Nanobody variants against ribonuclease VapC from Devosia

The surface of VapC covered by the binder consists mainly of helices and adjoining loops, with hydrophobic side chains lying among polar and charged ones. The binder is a 117-residue nanobody with three variable loops, CDR1 to CDR3. All structures and binding effects described here are computed, not measured.

Target sequence: MIALDTNVLARLLVGDDEKQARAAQHLIAQHDSTDPIFVGREVIIELVWLLTARYEYPVDAVRAALDGLFMSANLAIEDEEMIKAAVYLAERTGADIADAIISAIAAQEGCAKIMTFDKDAAKRISGMELLA

Starting nanobody: QVQLQESGGGLVQPGGSLRLSCAASGFTVSDRGMRWYRQAPGEEREFVAFIYPGSDATNYADSVKGRFTISRDNGKNTLYLQMNSLKPEDTAVYFCVAQEDLIEWSWGQGTQVTVSS

Numbering runs sequentially along each chain rather than by an antibody scheme. Mutations are always in the nanobody, and target residues are identified as such. Each variant is built on, and compared with, the current lead. Initially this is the starting nanobody, which has no reliably modelled position on the target.

With Y52L+S55K+N59Y, all in CDR2, predicted binding deteriorates. Neither this variant nor its parent settles into a dependable pose, so contacts cannot explain the difference. The starting nanobody remains the current lead.

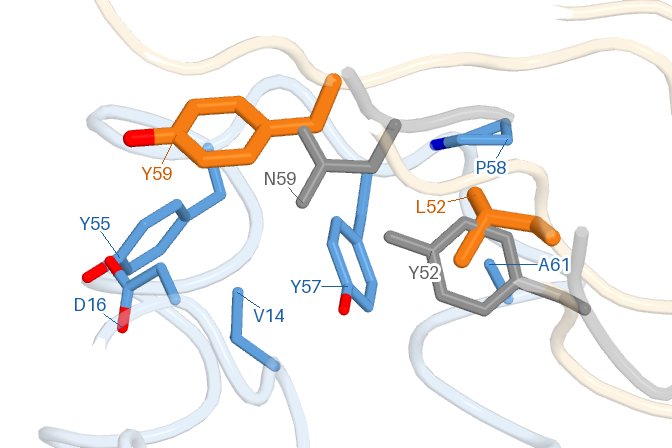
Y52L and N59Y near target V14, Y55 and Y57, with old side chains in gray, new ones in orange and target residues in blue. In every panel, a dashed line is a polar contact in that particular model; the text counts only contacts that most of the models share.

Should the binder carry F50L+A57F+E104R, its predicted affinity rises. A defined pose emerges, with F57 of CDR2 resting against target Y57, P58 and A61, and L50 grazing target V14 and Y57. R104 in CDR3 has no lasting contact. Burying a phenyl ring on this nonpolar patch plausibly helps, although no mutation is isolated. This variant becomes the current lead.

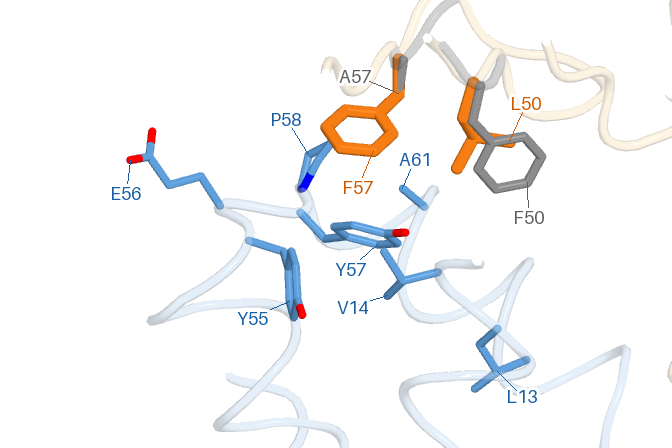
A57F and F50L beside target V14, Y57, P58 and A61.

Modelling S55A+I103F gives greatly impaired binding. In the current lead, S55 brushes target D60, while I103 in CDR3 lies against target Q25, I28 and A29. The variant cannot be placed reliably. A rigid ring may be too bulky for that helix face, though the lost hydroxyl at 55 could also matter.

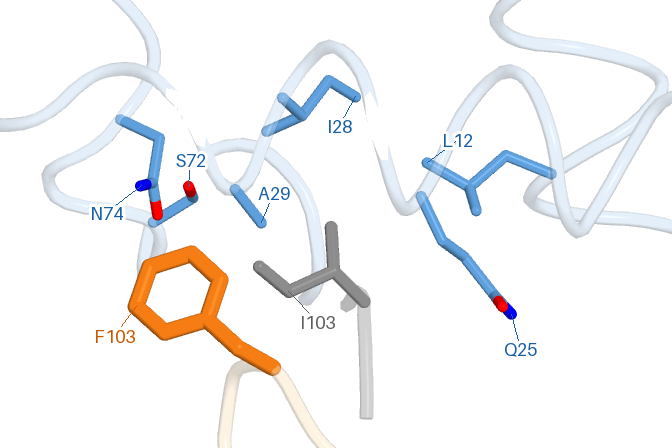
I103F overlaid on the earlier pose, near target Q25, I28 and A29.

For R32Y+F57A+R104E, predicted binding is lower. Binder positions 32 and 104 make no persistent contact before or after. A57 touches target D60 and A61 but lacks the ring's contacts with target Y57 and P58. Binder N59 now leans on target Y57, and framework F47 leaves target D16. The pose survives, but alanine probably covers the patch less well. The current lead stands.

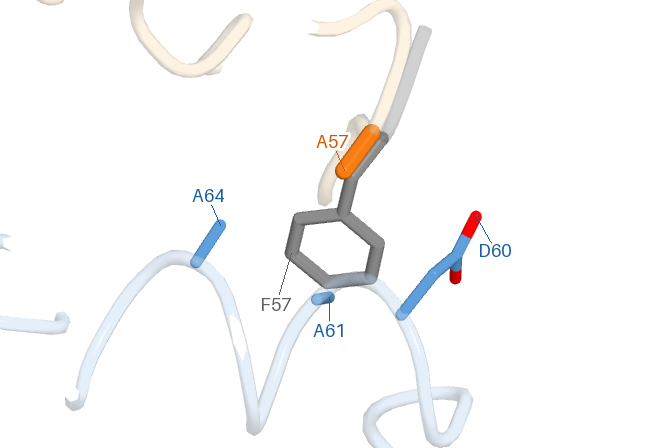
F57A near target D60, A61 and A64, with the old binder overlaid on the new pose.

With L102M+I103S, predicted binding deteriorates sharply, and no dependable pose remains. L102 of CDR3 had occupied a hydrophobic site formed by target L12, L69 and L75, with I103 alongside on target Q25, I28 and A29. Methionine is more flexible than leucine and serine much smaller than isoleucine, so either could loosen the fit.

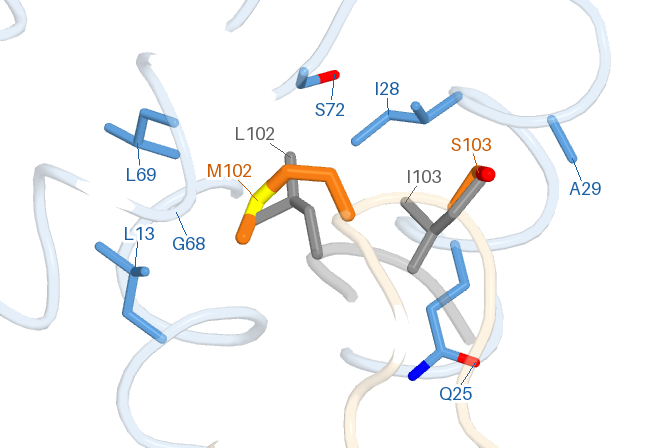
L102M and I103S among target Q25, I28, A29, L69 and S72.

Should the binder carry R35S+F57Y+N59D, its expected affinity falls steeply. R35 in CDR1 had hydrogen-bonded to the backbone of target L13, F57 had covered its nonpolar patch, and N59 had skimmed target V14 and Y55. The model no longer places the binder with confidence. Serine is probably too short to replace arginine, and the other two mutations add polarity near hydrophobic residues.

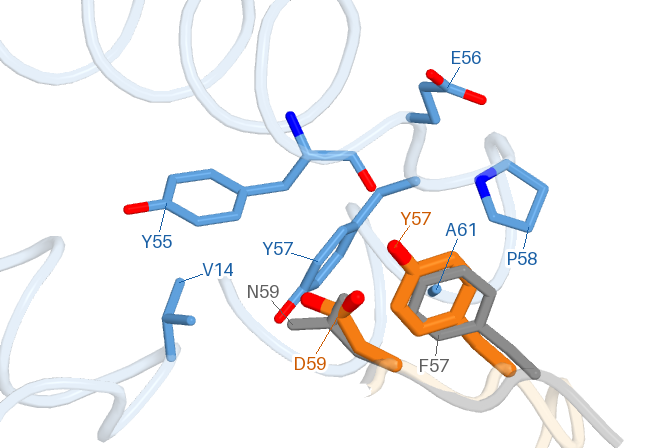
F57Y and N59D overlaid on the earlier pose, near target V14, Y55, Y57 and P58.

The prediction for L50F+S55N+N59G is severely impaired binding. All three original CDR2 residues made only light contact: L50 with target V14 and Y57, S55 with target D60, and N59 with target V14 and Y55. The loss of a defined pose may reflect crowding by F50, which the starting nanobody also carries, or a loop loosened by glycine.

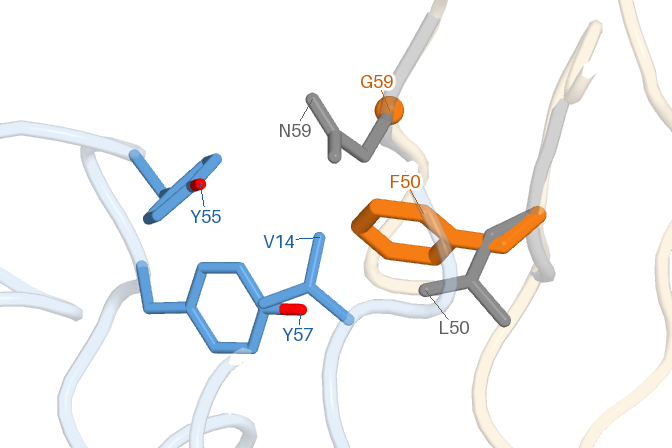
L50F and N59G overlaid on the earlier pose, beside target V14, Y55 and Y57.

For Y52I+W105K, computed binding is much lower, without a trustworthy pose. Y52 in CDR2 had hydrogen-bonded to the backbone of target L13 while nestling against target Y57, A64 and A65. W105 in CDR3 had rested on target Q25. Isoleucine offers neither tyrosine's hydroxyl nor its flat ring, a likely cost, though the lysine's share is unknown.

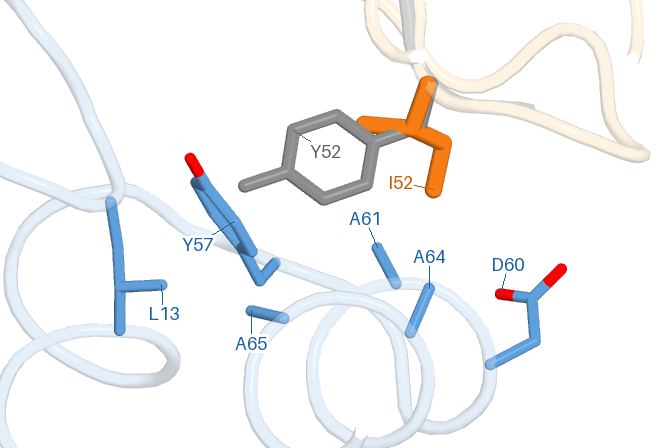
Y52I overlaid on the earlier pose, among target L13, Y57, A64 and A65.

With R35Y+F57R, predicted binding deteriorates markedly, and the pose becomes uncertain. The mutations remove both the arginine that bonded to the target L13 backbone and the ring that lay on target Y57, P58 and A61. Tyrosine cannot mimic arginine's array of hydrogen-bond donors, and a charged group at 57 may suit the nonpolar patch poorly.

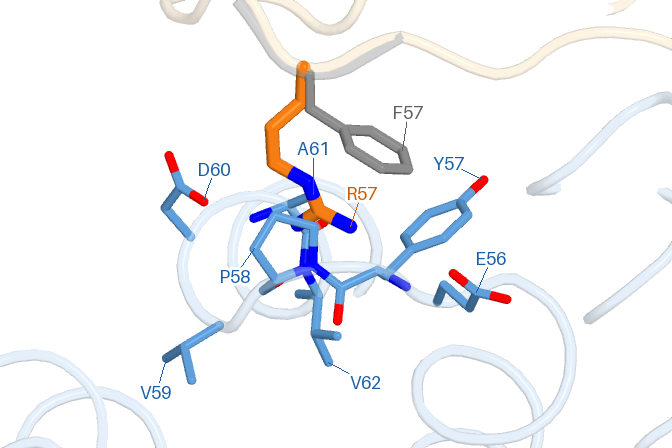
F57R overlaid on the earlier pose, near target Y57, P58, D60 and A61.

Should the binder carry S55T+I103T+W105S, its predicted affinity rises substantially. T55 sits against target D60, which serine only brushed. T103 retains contact with target I28 and A29 but leaves Q25, and S105 hydrogen-bonds to that glutamine, where tryptophan merely rested. Binder L102 also reaches target I28. Smaller polar side chains may let CDR3 seat more closely, though the gain belongs to the three mutations jointly. This variant becomes the current lead.

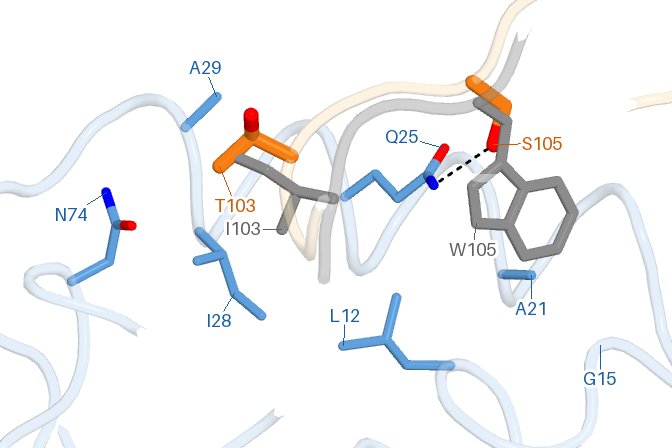
I103T and W105S near target Q25, I28 and A29.

Modelling R35K+P53L+R104G gives strongly impaired binding and no reliable pose. In the current lead, R35 bonds to the backbone of both target L13 and V14, while P53 grazes target A64 and R104 grazes target Q25. Lysine keeps the charge but may not bridge two backbone groups as arginine does. Removing a proline and adding a glycine could also relax the loops.

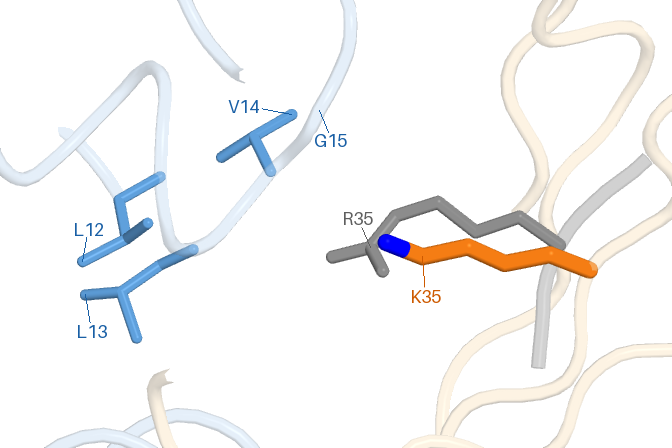
R35K beside target L12, L13, V14 and G15.

For F57I+L102I+R104L, predicted binding is far lower, and the binder's placement is unresolved. F57 had covered target Y57, P58 and A61, R104 had lightly met target Q25, and L102 had fitted among target L12, I28, L69, S72 and L75. Both isoleucines preserve hydrophobicity, so shape may matter: isoleucine branches nearer the backbone than leucine and lacks phenylalanine's broad face.

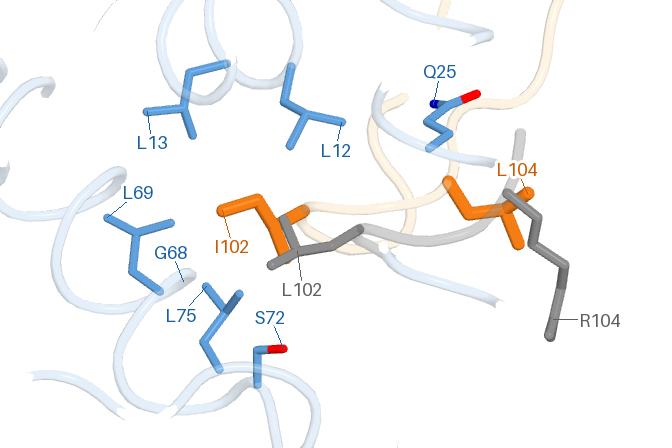
L102I and R104L near target L12, Q25, L69, S72 and L75.

With R35E+N59H+L102G, computed binding deteriorates heavily, leaving no credible pose. Glutamate cannot donate the hydrogen bonds that R35 made to the target L13 and V14 backbone, and glycine leaves nothing to fill the site of L102. Either seems more consequential than altering the faint contact of N59 with target V14 and Y55.

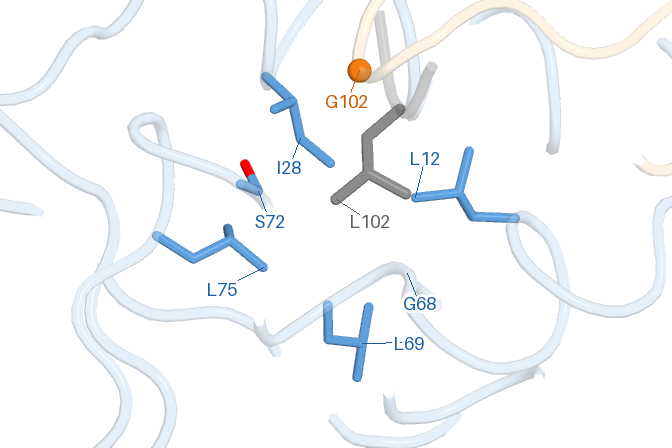
L102G overlaid on the earlier pose, among target L12, I28, L69 and L75.

Should the binder carry D101S+L102E+R104N, its predicted affinity drops sharply. D101 and R104 had only glanced off target Q25, whereas L102 had been surrounded by target leucines and I28. The cost of burying a carboxylate there is a plausible reason why this CDR3 variant finds no dependable pose.

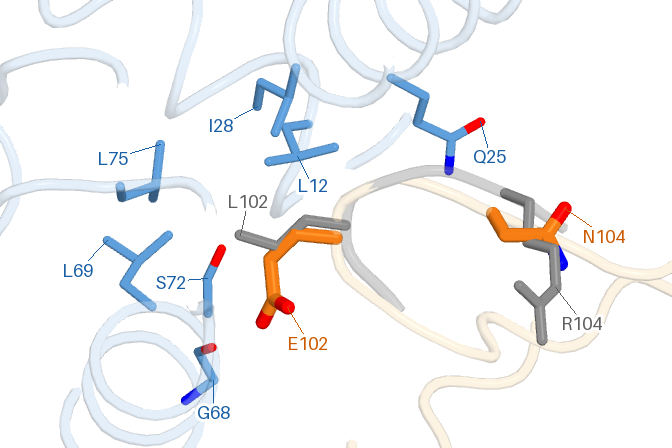
L102E and R104N near target L12, Q25, I28 and L69.

The prediction for Y52I+Q99L+L102V is greatly impaired binding, with no well-defined pose. Y52 had hydrogen-bonded to target Y57 as well as the L13 backbone, and isoleucine can do neither. Valine is one carbon smaller than L102 and may underfill its site. Q99 in CDR3 had only slight contact with target L12 and Q25.

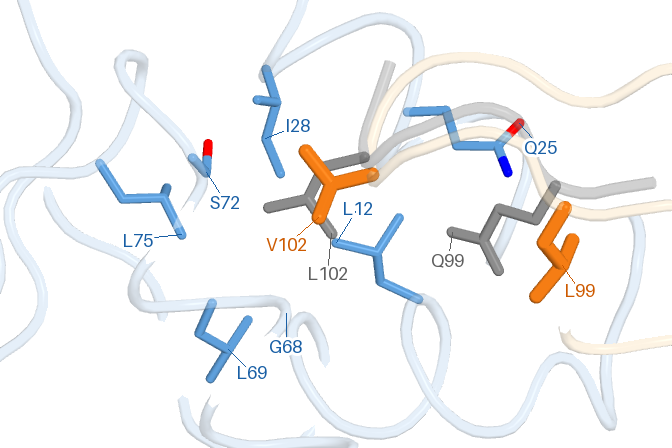
L102V and Q99L near target L12, Q25, L69 and L75.

For G33S+S105N, predicted binding is higher. Position 33 in CDR1 has no lasting target contact as either residue, and N105 keeps the hydrogen bond to target Q25. The gains appear in CDR2, where the G54 backbone bonds to target R63, and T55 bonds to target D60 and touches target A64. A subtle shift in seating is possible, but the mutated residues' own contacts do not explain it. This variant becomes the current lead.

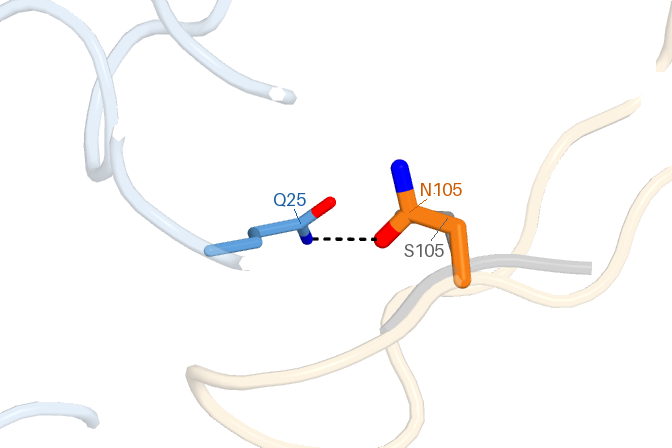
S105N beside target Q25.

With G54E+F57I+L102T, predicted binding deteriorates greatly, although a pose is retained. E54 loses glycine's backbone bond to target R63, and neighbouring T55 loses its bond to target D60 and its contact with A64. I57 keeps target P58 and A61 but not Y57. T102 still touches target L12, I28 and S72, but no longer reaches G68, L69 or L75. New hydrogen bonds, from T102 to target S72 and from the R104 backbone to target Q25, apparently do not compensate.

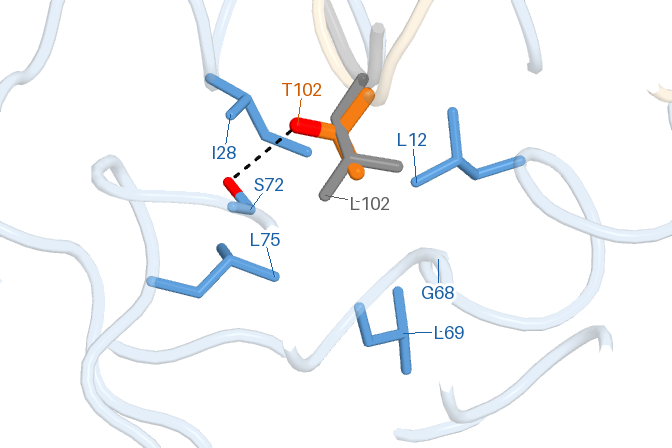
L102T among target L12, I28, G68, L69, S72 and L75.

Should the binder carry D56S+F57L+L102I, its expected affinity falls a long way, and the pose is no longer dependable. D56 had only skimmed target D60. The likelier costs are removing the ring from target Y57, P58 and A61 and reshaping the side chain among target L12, L69 and L75, although these cannot be separated.

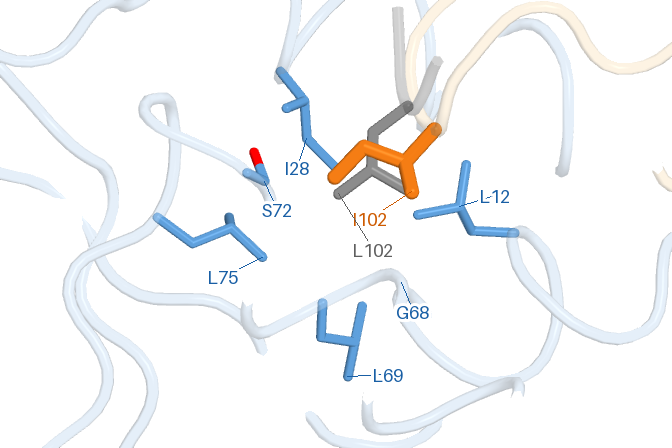
L102I among target L12, I28, G68, L69, S72 and L75.

The best design overall is the lead obtained with G33S+S105N, which differs from the start by G33S+F50L+S55T+A57F+I103T+E104R+W105N. It has a confidently modelled interface and far better predicted binding than the starting nanobody.

Final nanobody: QVQLQESGGGLVQPGGSLRLSCAASGFTVSDRSMRWYRQAPGEEREFVALIYPGTDFTNYADSVKGRFTISRDNGKNTLYLQMNSLKPEDTAVYFCVAQEDLTRNSWGQGTQVTVSS

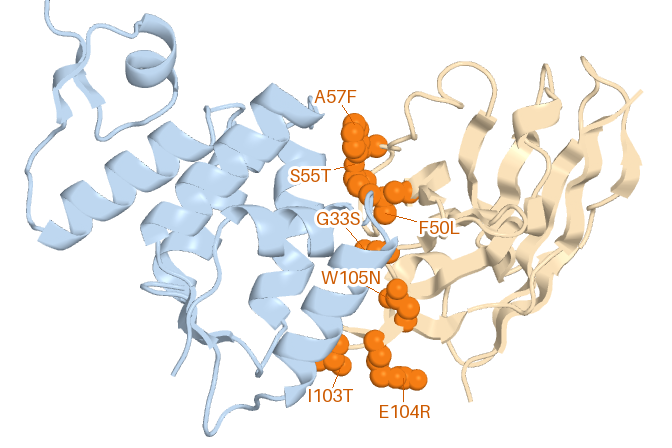
The final complex, with the target in pale blue, the binder in pale orange and side chains that differ from the start as orange spheres.

The predictions favor a binder that covers two hydrophobic areas: leucine at 102 among target L12, I28, L69 and L75, and phenylalanine at 57 on target Y57, P58 and A61, with L50 nearby on target V14. They also favor hydrogen-bond donors for the target backbone at L13 and V14, supplied by R35 and by Y52, whose ring additionally meets target Y57, A64 and A65.

Around these, compact residues are favored: G54 and T55 facing target R63 and D60, T103 on target I28 and A29, and serine or asparagine at 105 bonding to target Q25. The unmutated framework completes the modelled interface. Y37, R45 and W107 gather around target E18, with R45 forming a salt bridge despite the like charge of nearby target R22, and F47 lies on target G15 and D16.

The predictions argue against replacing R35, Y52, F57 or L102, even with similar residues, and against charge in the hydrophobic sites or bulk at 50 and 103. Because every variant combines mutations, these preferences are inferences, firmest where several substitutions at a position point the same way.